Target, a bacterial hydrolase or one domain of it: MKPKKYKMTCPCCGYICRSDSPKGHFNTCEICFWEDDPIQSEDPNYSGGANDISLKDAQRNFNLFGACNKEFLKFVRPVNELDIRDPEWNYFKD

Starting binder, a nanobody (VHH): QVQLAESGGGLVQAGGSLRLSCAASGRTDDLVRIGWFRQAPGKERDFVAGILLDTGSKYYADSVKGRFTITRDNYKNTLYLQMDSLKPEDTAVYYCKGKRYLGEYGYIYDVWGQGTLVTVSS

Predicted complex (target, then binder):
């Protein structure tokens, strides 16, 4: 197993994690289980991507129960004191 | 280790059909999700379809809904993508991706296949 060499901000939860692929290559966030689909990042209302729900709905879900989708609650981990949230990360409102 | 091997790609006329296979081998019991992705020439990799293995829930990109169907054969550890009503814009290298979760260690670990080429002529 090669070391992960990219630092990536999860579009859903905003936390910085390490990845074996660059941004937009479908990396899975270990905190919220969001898969980094570039179409869904560019269009936060698009639900036909890798995550079956839109980015905006996933962000709301993370705020409510700590995962991008309730189907993944058994796989996610809680945020801890070592996790760094990207100050440039955007939470999409409306 | 887990290995994924795609097969079934080829040349087909528009309106035709193909079935792709993704055979999983090795330590497959920690796979959570398997999905199909594709990369057209000069474009970024896009999601096509996926399945959550413990529930059987299936997800499709809007561009393929109603034309592509995921099925699986648990005896052969193989996922299939049935592609019907193929269009020239479906031309791409198709990749299988497995998402692994090592629950005792909390690792999420992705594995990709080598890809299989699908060419749809008009």

The site combined an aromatic surface (target Phe26, Phe33, Phe72 and Phe75), the acidic strand residue Glu35, and a loop running from Tyr46 to Asp52. The nanobody met it with all three CDRs and part of its framework. Numbering is sequential along each chain and follows no antibody scheme. All structures and binding effects here were predicted by computation, not measured in a laboratory.

## Round 1

Computed for D54W, I108S and D110R together: much weaker binding, with no reliable bound structure. In the starting binder, Asp54 in CDR2 had formed a salt bridge with target Lys74, and Ile108 in CDR3 had rested against target Thr28, Glu30 and Phe33. Losing either could have mattered, as could reversing the charge at 110.

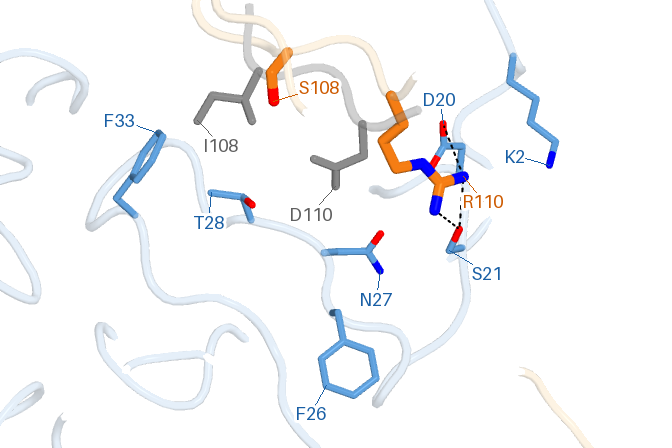
D110R and I108S near target Phe26, Thr28 and Phe33, with old side chains gray, new ones orange and target residues blue. The close-ups each come from a single predicted structure, whose polar contacts are dashed; a bond that most other predictions lack is treated as absent in the text.

## Round 2

What R33K did to predicted binding was strengthen it, and the variant became the running best. Like arginine, this CDR1 lysine formed a salt bridge with target Glu35 and a hydrogen bond to the target's Ala50 backbone. The unchanged contacts did not explain the gain, though the smaller charged group may have fitted more easily.

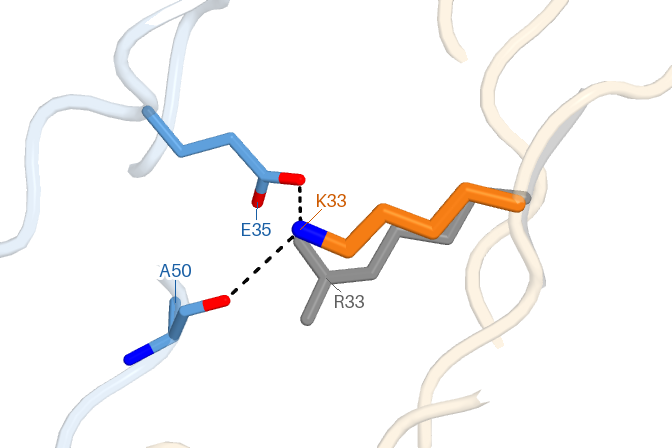
R33K with target Glu35 and Ala50.

## Round 3

Judged against the running best, S57F, Y59R and Y109K conferred diminished predicted binding and were dropped. In CDR2, Arg59 gained a salt bridge to target Asp52 and new backbone partners along that loop, but gave up tyrosine's hold on target Ala50. Binder Phe57 only grazed the target, and Lys109 lost the contact with target Lys2. The new polar contacts apparently did not offset the losses.

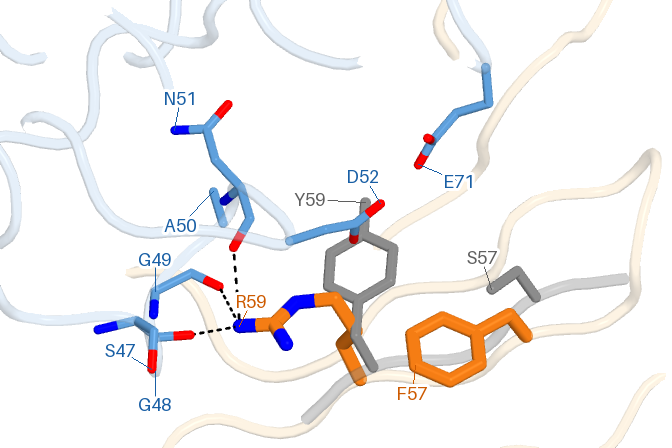
Y59R and S57F beside target Ser47 to Asp52 and Glu71.

## Round 4

With T55S and S57N, modelled binding improved, and both CDR2 mutations were kept. Binder Thr55 had only brushed target Glu71, whereas serine hydrogen-bonded to it through side chain and backbone. Asn57 came within reach of target Asp52, and binder Val32 gained contact with target Phe72. Small hydrogen-bond donors plausibly suited this acidic edge.

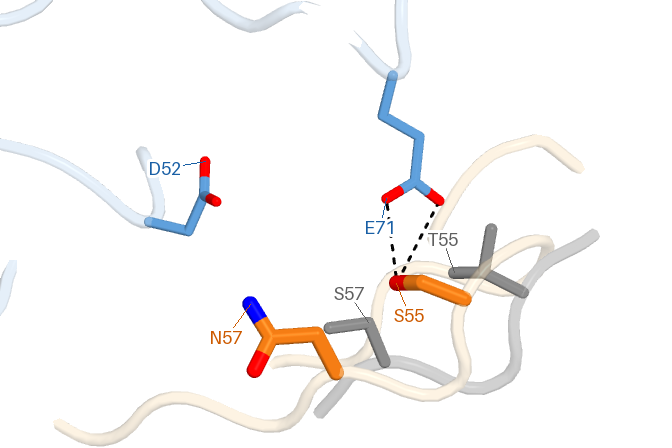
T55S and S57N with target Asp52 and Glu71.

## Round 5

Predicted affinity following Y59K, with the running best as reference, decreased sharply. Binder Tyr59 had hydrogen-bonded to the target's Ala50 backbone and lain along Ala50, Asn51 and Asp52. Lysine reached toward target Ser47 and Gly48 instead, and binder Phe37 also lost contact with Ala50. This lone mutation suggested that the loop favored tyrosine's broad, hydroxyl-tipped ring over a flexible cation.

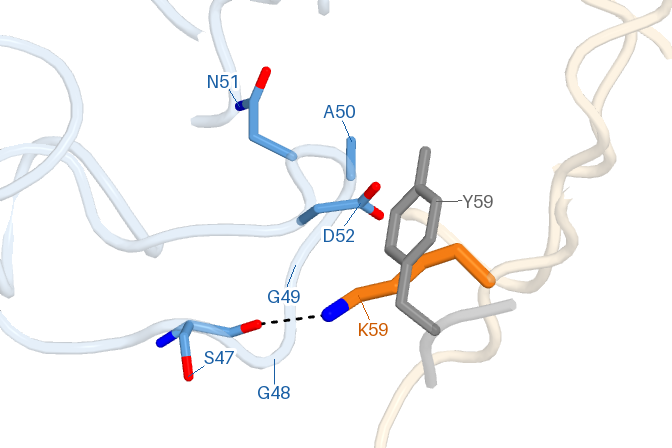
Y59K beside the target loop from Ser47 to Asp52.

## Round 6

Versus the running best, the variant with L52A and Y59T was predicted to be the weaker binder. Alanine at binder position 52, in CDR2, kept target Phe72 but no longer reached Glu71 or Asp52. Thr59 hydrogen-bonded to target Asp52 but lost Ala50. Both shorter side chains covered less of the target, a likely cost.

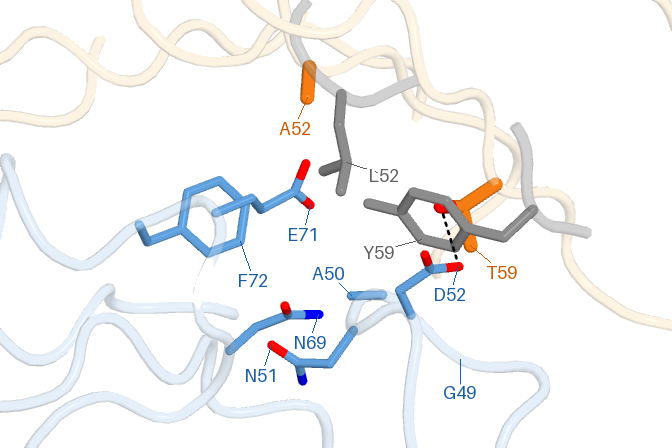
Y59T and L52A near target Ala50, Asp52, Glu71 and Phe72.

## Round 7

Computed for L52I, G106E and D110E: tighter binding, so all three were carried forward. Binder Ile52 stayed against target Glu71 and Phe72. In CDR3, the longer Glu110 hydrogen-bonded to the side chain and backbone of target Thr28, which aspartate had only skimmed, while Glu106 made little contact. Binder Asp54 also lost its like-charge encounter with target Glu71. Any of these changes could have contributed.

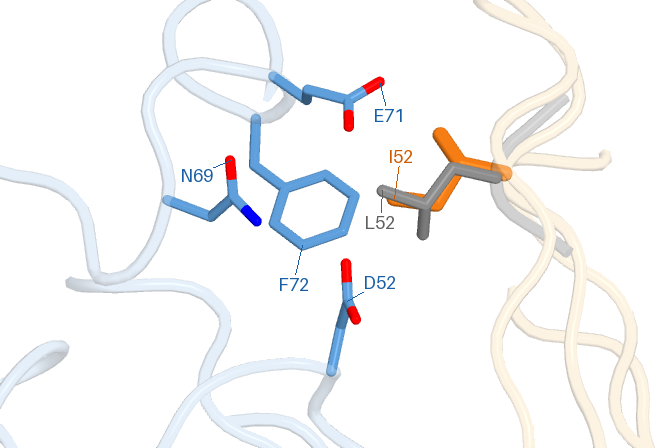
L52I with target Asp52, Glu71 and Phe72.

## Round 8

What K33A and Y109G did to predicted binding was weaken it greatly, leaving no dependable model of the complex. Alanine could not supply binder Lys33's salt bridge to target Glu35 or its hydrogen bond to Ala50. Binder Tyr109 had lacked a steady partner, making the lysine the likelier loss, although glycine might also have loosened CDR3.

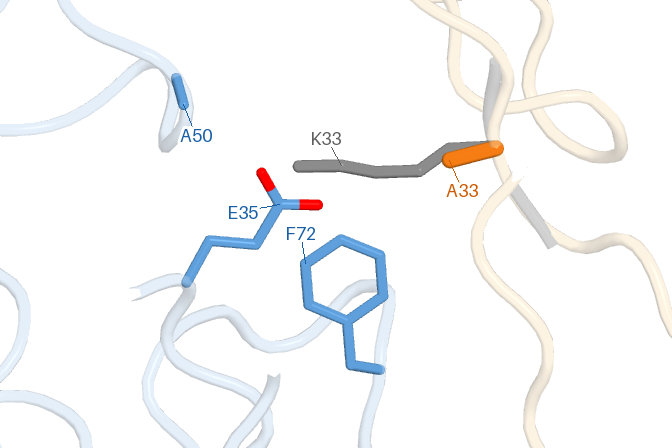
K33A laid onto the earlier design's pose, with target Glu35, Ala50 and Phe72.

## Round 9

Judged against the running best, V32A conferred diminished binding in the model. This CDR1 valine had nestled among target Phe33, Phe72 and Phe75, and alanine no longer reached Phe72. The branched side chain was probably needed to fill that aromatic hollow.

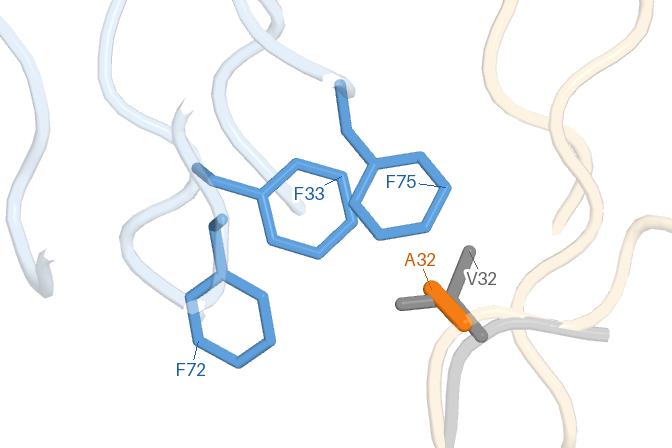
V32A among target Phe33, Phe72 and Phe75.

## Round 10

With Y59E and I108T, predicted binding weakened greatly. Binder Glu59 lost the hydrogen bond to target Ala50 and put a negative charge beside target Asp52. The smaller, more polar Thr108 kept none of isoleucine's steady contacts with target Thr28, Glu30 and Phe33. Both repulsion and lost packing were plausible causes.

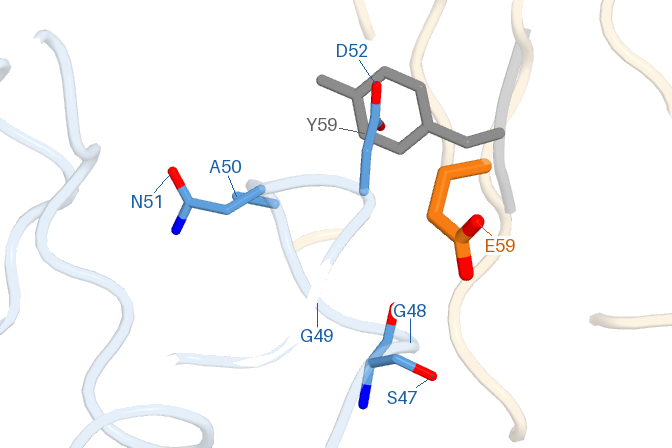
Y59E beside target Ser47 to Asp52.

## Round 11

Predicted affinity following K99T increased relative to the running best, and the mutation was kept. This CDR3 lysine had hydrogen-bonded to target Thr28 and the Phe33 backbone and formed a salt bridge with Glu35. Threonine retained only the packing against Phe33, so the contacts did not explain the gain. With binder Lys33 and Lys97 already serving Glu35, another lysine may have crowded the site with positive charge.

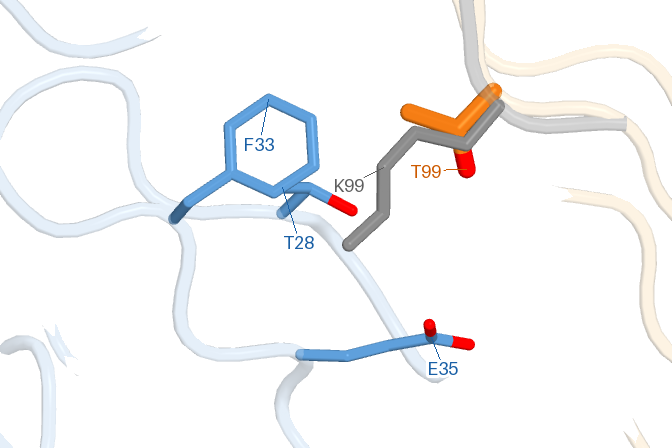
K99T with target Thr28, Phe33 and Glu35.

## Round 12

Versus the running best, the variant with Y59G, K97Q and Y101D was predicted to be a far weaker binder, and its placement was uncertain. It removed the ring lying along the target's Ala50 loop, the CDR3 charge at 97 that paired with target Glu35, and the ring at 101 that met target Phe75. Their separate costs could not be distinguished.

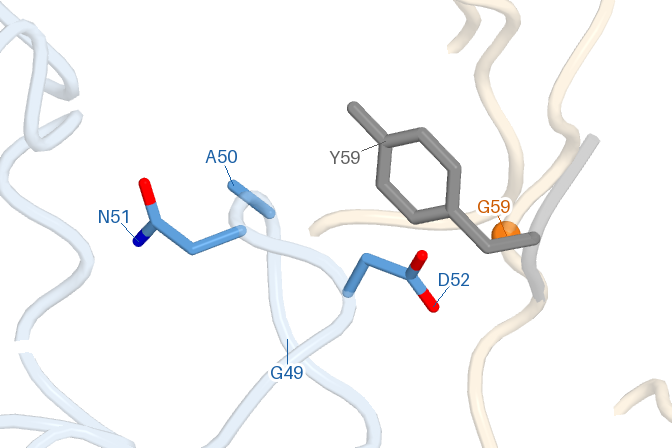
Y59G laid onto the earlier design's pose, beside target Gly49 to Asp52.

## Round 13

Computed for K33V: much weaker binding, with no trustworthy docked arrangement. Binder Lys33 had paired with target Glu35 and leaned against Phe72. Valine was short and uncharged. Together with the arginine and alanine results, this lone mutation suggested that the position needed a long, positive side chain.

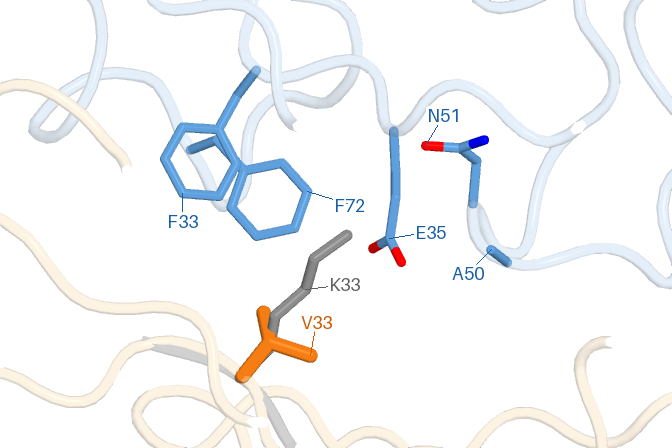
K33V laid onto the earlier design's pose, near target Phe33, Glu35, Ala50 and Phe72.

## Round 14

What Y107N and Y109H did to predicted binding was leave it about as it was, and neither was kept. In CDR3, Asn107 gave up tyrosine's contacts with target Met1 and Lys4, while His109 gained a hydrogen bond to target Asp20. The effects may have cancelled, or both may have been small.

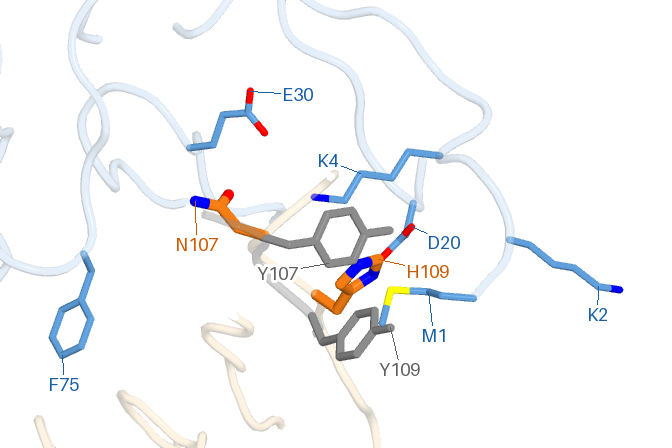
Y107N and Y109H near target Met1, Lys4, Asp20 and Glu30.

## Round 15

Judged against the running best, Y105F conferred essentially no change in predicted binding and was not adopted. The CDR3 tyrosine had no steady partner, and phenylalanine settled against target Met1. Contact with a chain end, which is often mobile, apparently added little.

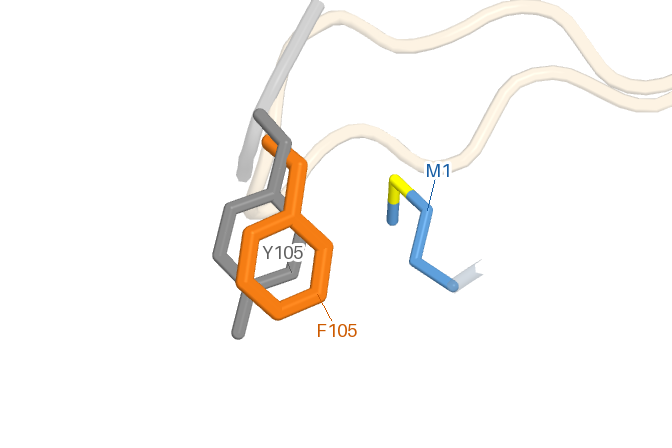
Y105F with target Met1.

## Round 16

With D54N and E106P, modelled binding held roughly steady, and the running best stayed. Binder Asn54 lost the salt bridge to target Lys74, while position 106 remained marginal to the interface. Binder Tyr107 gained contacts with target Glu30 and Arg77. The salt bridge was therefore either dispensable or compensated.

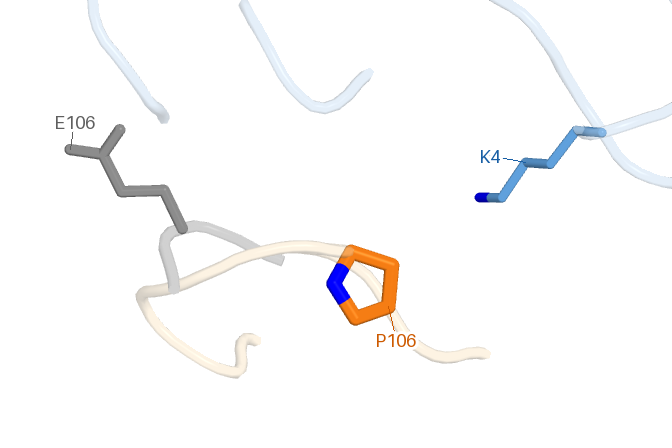
E106P near target Lys4, with the old binder laid onto the new pose.

## Round 17

Predicted affinity following V32E and Y59F, with the running best as reference, fell steeply, and no convincing complex emerged. Binder Glu32 would have placed a charge among the target's phenylalanines, while Phe59 lacked the hydroxyl for bonding to target Ala50. The pairing left open whether a ring alone could serve at 59.

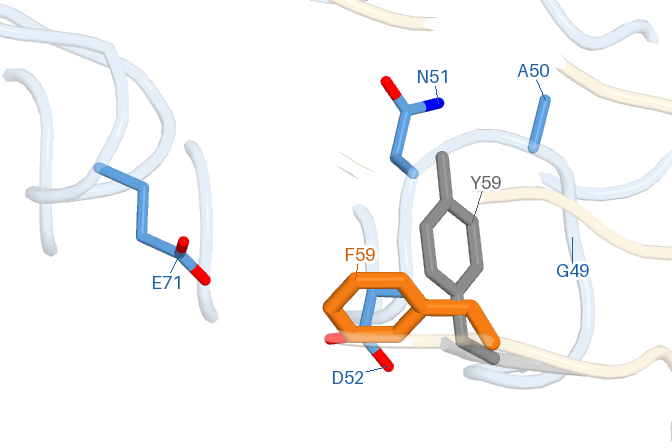
Y59F laid onto the earlier design's pose, near target Gly49 to Asp52 and Glu71.

## The final design

The best design came from round 11 and carried R33K, L52I, T55S, S57N, K99T, G106E and D110E. Its interface was modelled with confidence, and it was predicted to bind far better than the start.

Final sequence: QVQLAESGGGLVQAGGSLRLSCAASGRTDDLVKIGWFRQAPGKERDFVAGIILDSGNKYYADSVKGRFTITRDNYKNTLYLQMDSLKPEDTAVYYCKGTRYLGEYEYIYEVWGQGTLVTVSS

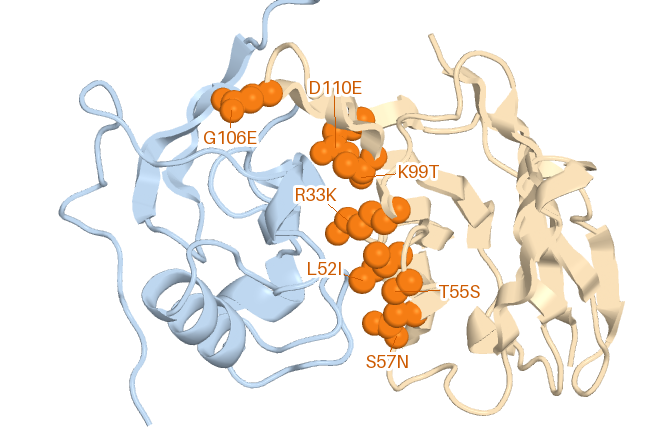
The whole final complex, with the target pale blue, the binder pale orange and side chains that differ from the start as orange spheres.

The predictions favored a long cation at binder position 33, lysine over arginine, facing target Glu35. They also favored valine over alanine at 32 among the target's phenylalanines, tyrosine at 59 along the Ala50 loop, and threonine over lysine at 99. Single mutations supported each of these choices.

Support was less direct for binder Ile52 against target Phe72, small polar residues at 55 and 57 beside target Glu71 and Asp52, and Glu110 reaching target Thr28. The same held for keeping binder Lys97, Tyr101 and Ile108. Framework residues Phe37, Arg45, Phe47 and Trp112 covered target Phe26 and the Ala50 loop but were never varied. Binder positions 54, 105, 106, 107 and 109 tolerated some change.

The predictions argued against removing the charge at 33, shrinking the hydrophobic side chains at the aromatic surface, and placing either charge at 59. On this target, they favored close packing and well-placed hydrogen bonds over simply adding salt bridges.